How does an antibody grip a surface where acidic side chains lie among hydrophobic ones? Carboxylates are costly to bury without polar partners, while their nonpolar neighbours favor being covered. This site on the biotin-independent malonate decarboxylase subunit gamma poses that problem across a set of strands and the adjoining helices.

Target sequence: MSLPLRSLLDALFPRGHDVAVEDSVLTGTASTDDGEVTVIGTADKLEVGVDHALALAETVLASTAAHPHRPIVMLVDTAGQRLARRDELLGINGCFAHLAQTLDLARRRGARLVTLGYGESVSGGCG

Starting antibody Fv: VH: EVKLVESGGGLVAPGGSLKLSCAASGFDFDLNPISWVRQTPEKRLEWVAYISPGSKDIYYPDTVKGRFTISRDNAKNTLYLQMSSLKSEDTAIYYCIRHRFFSSYWGQGTTLTVSS VL: DVLMTQTPLSLPVSLGDQASISCRSSQTLLSPFGSNYLEWYLQKPGQSPKLLIYRASNRASGVPDRFSGSGSGTDFTLKISRVEAEDLGVYYCFQTFSYPRTFGGGTKLEIK

Predicted starting complex, target first:
């Protein structure tokens, strides 16, 4: 049983969020004490397809073009995906090179990428 | 089942005001952007307002900017369009839509007629 | 604004015919990722529009495979391989590449 997505977004972004969800793909923005962040992610044990990867990549590209230094927070449903390791989207989405190239471009232009795992292990099972 | 039901249309004199509503059900309204699209008597479709889930991003084309205000009440799953300074060219069927990456759902529409 | 031009304005057909509808945009709809941000809708009489095709060539859920979209950049085509009675109505193309998002003027598919 995973934490309800609405409750997770409220808990992660208590200053407010503006995140849309379609077909278990998350895109949008949120407010933090240090400013606005771009939010991308997956939910509901989604098996990421080409259209999902394109939606995520489009969001990253738009964020980078409009806000080159804005952090990008990537939320990964660890209960349903083999993501959140060292090789996040690049390792799992090897066949979706556009998303990987877009995230790399964002990092090279100054955006900070932060990956957060959630589900049974959201409590910080990182090592 | 996704359901979008518009209401509040009617007959208004030029220069008048009217507020449309759209009741949403069957999906997580507060996690979806919503738009208004209108269809003129000539059957032309025009996108006229957009609002993000948290209301942080709002957009209007120049044809209605300054006269129309989109808003939402996520606790009531309701979208609104406040229209003012109405002109005859605003006469149309107004649709509430959920337009996303993979799908597009439209309500049945509510009719605004601006006439003397 | 991106101008969307559809041809023909009216397309009379017999049931079982192939049908082809053209949509041309005043600027490219091709993204850096190779996707074209062009949608096709069908509005049946007395109904609201329904999505048929997204990103130029992907059929929406529940849309029969007799509908196909093609084209890139500024020129797009919707084809119906064998027209059925339920396919009659007005077809609209719609670009989502830039704001304001704009519709074509419509193509009425009707019986000869």
């Amino acid at each position: 049983m995973s934490l309800p997505l609405r409750s997770l977004l409220d808990a992660l972004f208590p200053r407010g969020h503006d995140v849309a969800v379609e077909d278990s793909v998350l895109t949008g923005t949120a407010s933090t004490d240090d400013g606005e962040v771009t939010v991308i992610g997956t939910a509901d044990k989604l098996e990421v397809g080409v259209d999902h990867a394109l939606a995520l990549a489009e969001t990253v590209l738009a964020s980078t073009a409009a806000h080159p230094h804005r952090p990008i927070v990537m939320l990964v449903d660890t209960a349903g995906q083999r993501l959140a390791r060292r090789d996040e989207l690049l390792g799992i989405n090897g066949c979706f090179a556009h998303l990987a190239q877009t995230l790399d471009l964002a990092r090279r232009r100054g955006a900070r990428l932060v990956t957060l795992g959630y589900g049974e292990s959201v409590s910080g099972g990182c090592g | 089942e996704v359901k979008l039901v518009e209401s509040g249309g009617g007959l208004v004199a030029p220069g008048g005001s009217l507020k449309l509503s759209c009741a949403a059900s069957g999906f997580d309204f507060d996690l979806n952007p919503i738009s208004w699209v209108r269809q003129t008597p000539e059957k032309r479709l025009e996108w006229v307002a957009y609002i993000s889930p948290g209301s942080k991003d709002i957009y209007y084309p120049d044809t209605v900017k300054g006269r129309f205000t989109i808003s939402r009440d996520n606790a009531k799953n309701t979208l609104y369009l406040q229209m003012s300074s109405l002109k005859s060219e605003d006469t149309a069927i107004y649709y509430c839509i959920r337009h996303r990456f993979f799908s597009s759902y439209w309500g049945q529409g509510t009719t605004l007629t601006v006439s003397s | 604004d991106v101008l969307m031009t559809q041809t023909p304005l009216s397309l009379p057909v017999s049931l079982g015919d192939q049908a082809s509808i053209s949509c041309r945009s005043s600027q490219t709809l091709l993204s850096p990722f190779g996707s074209n941000y062009l949608e096709w809708y069908l509005q049946k009489p007395g109904q609201s529009p329904k999505l048929l095709i997204y990103r130029a060539s992907n059929r929406a859920s529940g849309v029969p495979d007799r509908f196909s979209g093609s084209g890139s950049g500024t020129d797009f085509t919707l084809k119906i391989s064998r027209v059925e009675a339920e396919d009659l109505g007005v077809y609209y193309c719609f670009q989502t590449f830039s704001y304001p998002r704009t519709f074509g003027g419509g193509t009425k598919l009707e019986i000869k």

All structures and binding effects here are computed estimates that only experiments could confirm. Numbering is sequential along each chain rather than following an antibody scheme. Antibody residues are marked heavy-chain or light-chain, and all others belong to the target.

## Heavy-chain 99 and 100

What happens when the starting design takes H to N at position 99 and R to N at position 100, both in heavy-chain CDR-H3?

Result: The candidate is predicted to bind better and becomes the current lead. Heavy-chain N100 still rests against target E22 but gives up the arginine's salt bridge, while heavy-chain N99 only grazes E22. The backbone of heavy-chain F101 switches its hydrogen bond from E22 to D23, so the benefit may come from the loop settling differently.

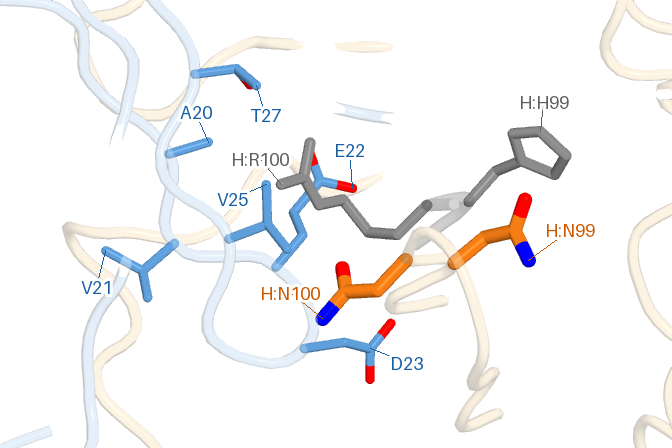
Heavy-chain H to N at 99 and R to N at 100 near target E22 and D23, with old side chains gray, new ones orange and target residues blue. In every panel, a dashed line is a polar contact in that particular model; the text goes by what most predictions agree on, which may be fewer bonds.

## Heavy-chain 54 and 101, light-chain 37

What about G to H at heavy-chain position 54, F to G at heavy-chain position 101 and Y to N at light-chain position 37?

Result: The modelled interaction gets much weaker, and the current lead stays. No reliable binding geometry emerges. The mutations remove the heavy-chain F101 ring from target V25 and A55, along with the light-chain Y37 hydroxyl that bonds to E58. Either loss could matter, as could added bulk beside D18.

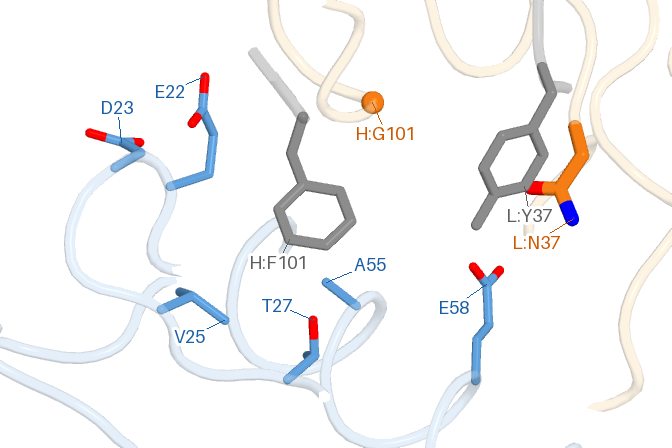
Heavy-chain F to G at 101 and light-chain Y to N at 37, near target V25, A55 and E58.

## Heavy-chain 33, light-chain 35

How does P to K at heavy-chain position 33 fare with S to T at light-chain position 35?

Result: The pair comes out behind in the prediction and is set aside. The lysine trades proline's packing against target A20 and E22 for a salt bridge to E22. The threonine loses serine's hydrogen bond to E58 and only brushes the helix. That loss may outweigh the new bridge, but neither mutation is tested alone.

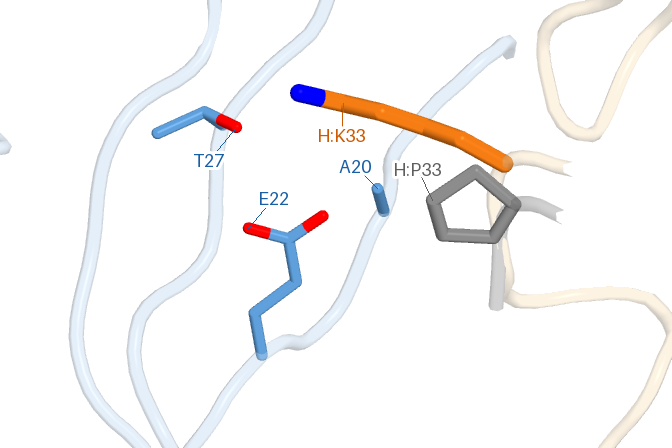
Heavy-chain P to K at 33, beside target A20 and E22.

## Heavy-chain 53, light-chain 33 and 35

What follows from P to L at heavy-chain position 53, with light-chain F to Y at position 33 and S to T at position 35?

Result: This candidate is predicted to bind far worse and is dropped. In the current lead, heavy-chain P53 lies against target V19 and A20, and light-chain F33 sits among A57, E58, L61, H98 and T102. A larger side chain might crowd either spot, though the new complex is too uncertain to show it.

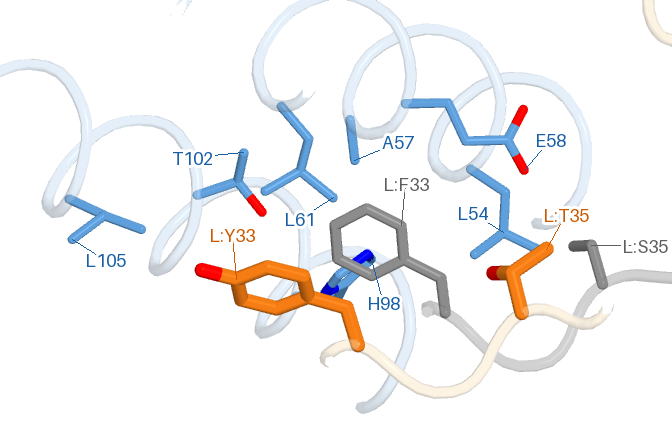
Light-chain F to Y at 33 and S to T at 35, near target E58, L61 and H98.

## Heavy-chain 34, light-chain 33 and 35

What if I to M at heavy-chain position 34 accompanies light-chain F to L at position 33 and S to T at position 35?

Result: The mutations are expected to enhance affinity, and all three enter the current lead. Leucine covers target A57, E58 and L61 without the ring's reach to H98 and T102, and threonine keeps the hydrogen bond to E58. Heavy-chain position 34 makes no lasting target contact before or after. Heavy-chain F101 moves from E22 and V25 toward L54, and heavy-chain F102 gains E22 and A55, suggesting a better fit against the helix.

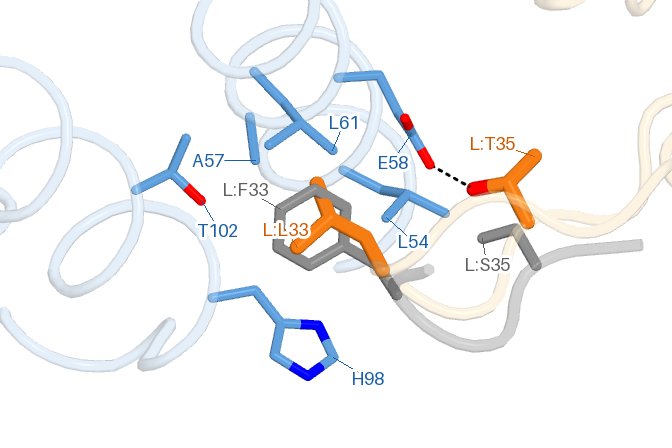
Light-chain F to L at 33 and S to T at 35, near target A57, E58 and L61.

## Heavy-chain 100, light-chain 33 and 35

What comes of three reversions: N to R at heavy-chain position 100, and light-chain L to F at position 33 and T to S at position 35?

Result: The predicted effect is negative, so the current lead stands. Phenylalanine touches more of the target, but serine fails to keep the hydrogen bond to E58, although light-chain Y37 gains one. Arginine meets E22 without recovering its salt bridge. Heavy-chain F101 loses L54 and heavy-chain F102 loses A55, which may contribute.

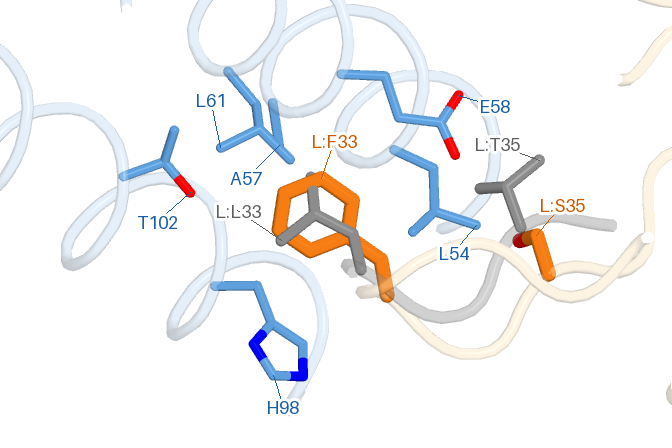
Light-chain L to F at 33 and T to S at 35, near target E58, H98 and T102.

## Heavy-chain 28 and 101

How does the design respond to heavy-chain D to N at position 28 and F to L at position 101?

Result: Predicted binding is essentially unchanged, and neither mutation is kept. Asparagine loses the aspartate's salt bridge to target R6 and its contacts with M1. Leucine retains A55 and picks up packing with E22, D23 and V25, while heavy-chain L31 gains L5 and R6. Losses and gains may cancel.

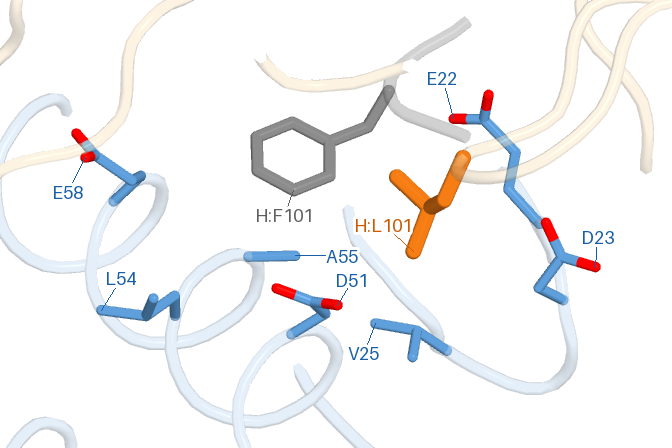
Heavy-chain F to L at 101, near target D23, V25 and A55.

## Heavy-chain 30, light-chain 33

What do D to N at heavy-chain position 30 and L to Y at light-chain position 33 do together?

Result: They are expected to reduce affinity sharply and are discarded. The antibody can no longer be placed with confidence. The first mutation removes a charge paired with target R6, and the second puts a large, polar-tipped ring where leucine meets A57, E58 and L61. This tyrosine now features in two large setbacks, though never alone.

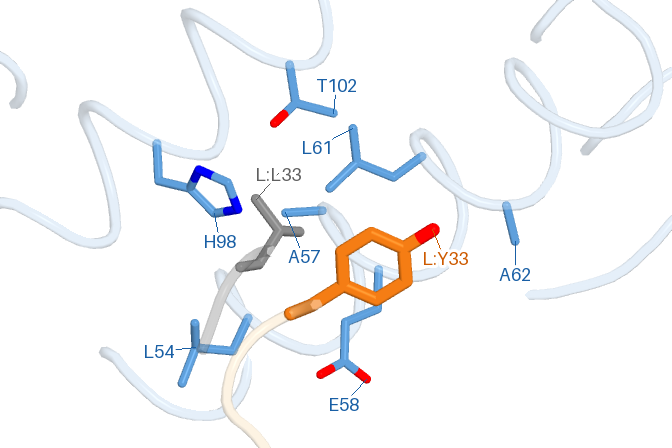
Light-chain L to Y at 33, near target A57, L61 and H98.

## Light-chain 31 and 32

What is the effect of light-chain S to Y at position 31 and P to I at position 32?

Result: The modelled interaction gets weaker, leaving the current lead in place. Tyrosine exchanges serine's hydrogen bond to target E58 for packing against E58 and L61, and isoleucine loses proline's contact with L61. A new bond from light-chain Y37 to E58 apparently does not compensate, perhaps because proline also shapes the loop.

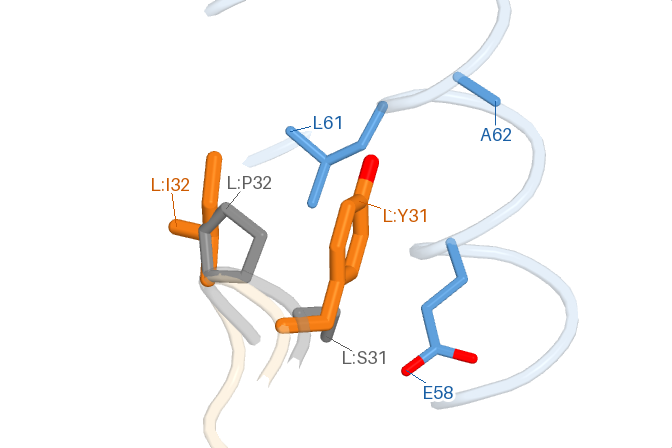
Light-chain S to Y at 31 and P to I at 32, beside target E58 and L61.

## Heavy-chain 33 and 54

Where do heavy-chain P to K at position 33 and G to T at position 54 leave the design?

Result: It comes out ahead in the prediction and becomes the current lead. Lysine forms a salt bridge with target E22, which proline was only skimming. Threonine keeps glycine's backbone bond to D18, packs against that residue, and adds hydrogen bonds to D18 and the H17 backbone. The same lysine belonged to a losing pair earlier, so the threonine or the changed surroundings may make the difference.

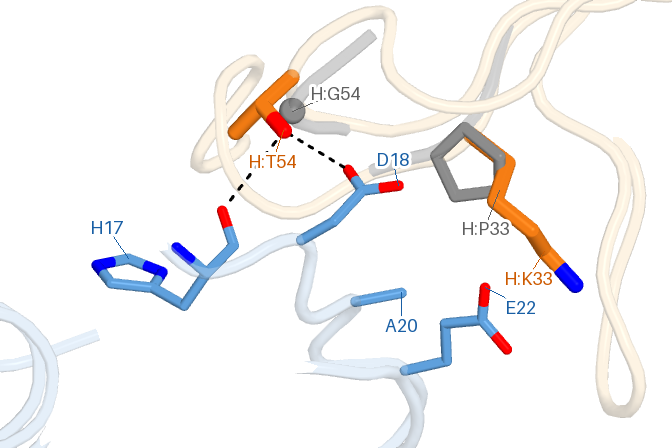
Heavy-chain P to K at 33 and G to T at 54, near target H17, D18 and E22.

## Heavy-chain 102, light-chain 35

How about F to T at heavy-chain position 102 with T to D at light-chain position 35?

Result: The candidate is predicted to bind worse and is not carried forward. The heavy-chain ring spans target E22, D23, V25, D51, H52 and A55, whereas threonine bonds to D23 and packs only against D51. The light-chain aspartate touches L54 but loses the hydrogen bond to E58. Reduced burial and repulsion between carboxylates are both plausible costs.

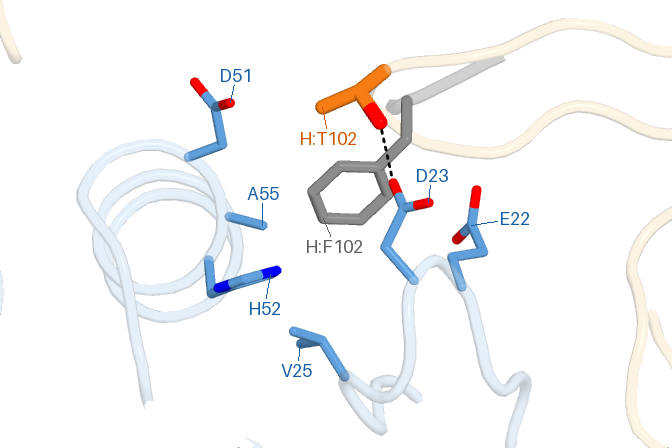
Heavy-chain F to T at 102, near target D23, D51 and H52.

## Heavy-chain 54 and 55

What happens with heavy-chain T to V at position 54 and S to G at position 55?

Result: The predicted effect is about neutral, and the current lead is retained. Valine keeps the packing and backbone bond to target D18 but lacks threonine's hydroxyl bonds. Heavy-chain position 55 remains peripheral, while heavy-chain K56 regains a backbone bond to D18, possibly offsetting the loss.

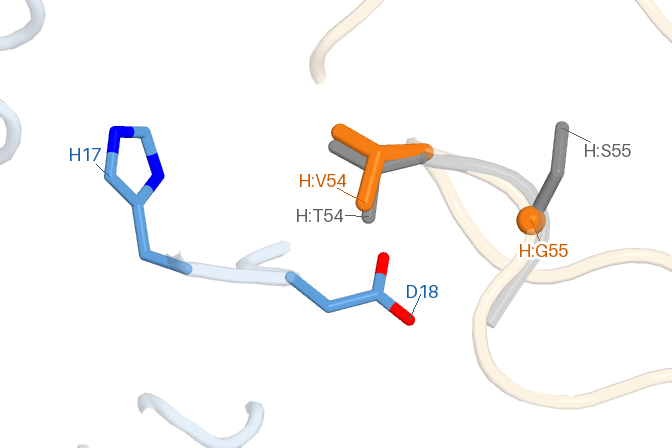
Heavy-chain T to V at 54 and S to G at 55, beside target H17 and D18.

## Heavy-chain 53 and 100

How do heavy-chain P to D at position 53 and N to Q at position 100 fare?

Result: They come out far behind in the prediction and are rejected. With no trustworthy model of the complex, the cause stays open. Aspartate would bring charge to proline's nonpolar resting place on target V19 and A20, next to acidic D18, and glutamine lengthens the side chain lying against E22.

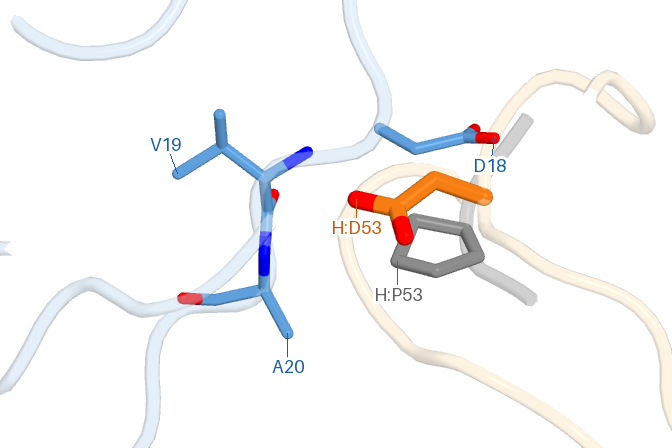
Heavy-chain P to D at 53, near target D18, V19 and A20.

## Heavy-chain 52, 54 and 101

What if the heavy chain takes S to Y at position 52, T to S at position 54 and F to H at position 101?

Result: The predicted effect is strongly negative, and the current lead holds. The new contacts cannot be read reliably. Tyrosine may be too large where serine bonds to target D18, and histidine may suit L54 and A55 less well than phenylalanine. Heavy-chain position 54 also loses a methyl group beside D18.

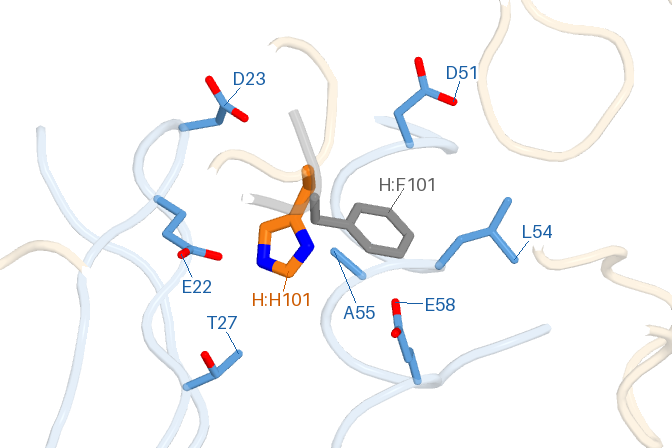
Heavy-chain F to H at 101, near target L54, A55 and E58.

## Light-chain 31, 32 and 33

What follows from light-chain S to T at position 31, P to Q at position 32 and L to P at position 33?

Result: The set is expected to reduce affinity and is not adopted. Threonine preserves the hydrogen bond to target E58, but glutamine loses L61, and the new proline keeps E58, L61 and H98 while missing A57. Thinner hydrophobic coverage or an altered loop shape may be responsible.

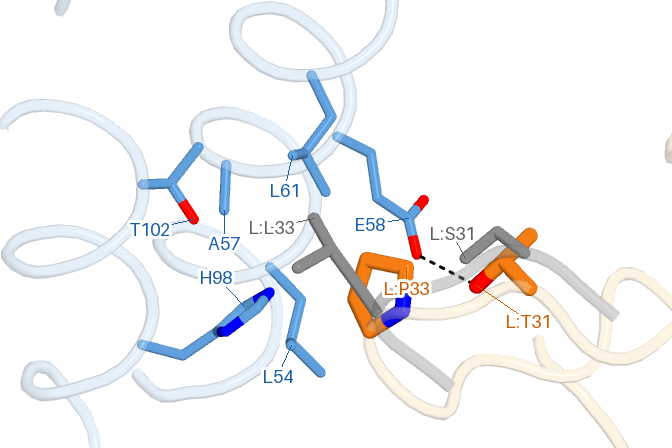
Light-chain S to T at 31 and L to P at 33, near target A57, E58 and L61.

## Which design comes out best?

The best design carries heavy-chain K33, M34, T54, N99 and N100 with light-chain L33 and T35. It is predicted to bind far better than the start, with a confidently modelled interface.

Final sequence: VH: EVKLVESGGGLVAPGGSLKLSCAASGFDFDLNKMSWVRQTPEKRLEWVAYISPTSKDIYYPDTVKGRFTISRDNAKNTLYLQMSSLKSEDTAIYYCIRNNFFSSYWGQGTTLTVSS VL: DVLMTQTPLSLPVSLGDQASISCRSSQTLLSPLGTNYLEWYLQKPGQSPKLLIYRASNRASGVPDRFSGSGSGTDFTLKISRVEAEDLGVYYCFQTFSYPRTFGGGTKLEIK

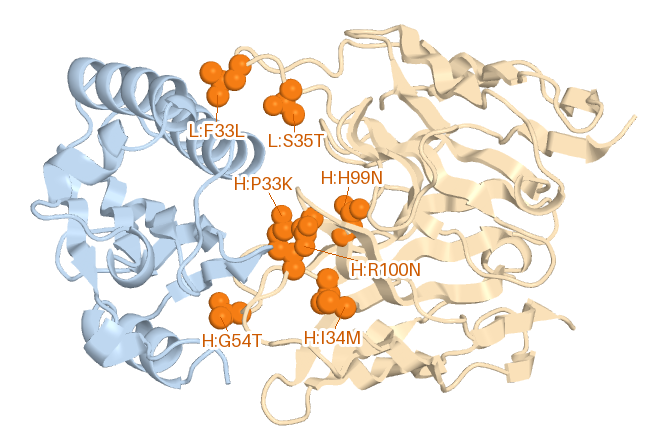
The whole final complex, with the target pale blue, the antibody pale orange and side chains that differ from the start as orange spheres.

## What does this target want from a binder?

Along the strands, the predictions favor polar partners for the acids: heavy-chain S52 for target D18, heavy-chain K33 for E22 and heavy-chain K56 for E36. Heavy-chain position 54 suits a small branched residue, either threonine or, alongside a neighbouring glycine, valine. Heavy-chain P53 covers V19 and A20, heavy-chain L31 pairs backbones with V21, and heavy-chain D28 and D30 meet nearby R6. A salt bridge is no guarantee of improvement, since the asparagine pair at heavy-chain 99 and 100 is favored despite giving one up.

Against the helices, the predictions favor hydrophobic side chains: phenylalanine or possibly leucine at heavy-chain 101, phenylalanine at heavy-chain 102, and proline and leucine at light-chain 32 and 33. Small hydroxyl residues at light-chain 31 and 35 supply hydrogen bonds to target E58.

Because every candidate combines mutations, the cautions about single positions are inferences. The predictions disfavor combinations that place carboxylates near target D18 or E58, put tiny or polar residues at heavy-chain 101 or 102, replace light-chain P32, or introduce tyrosine at heavy-chain 52 or light-chain 31 or 33.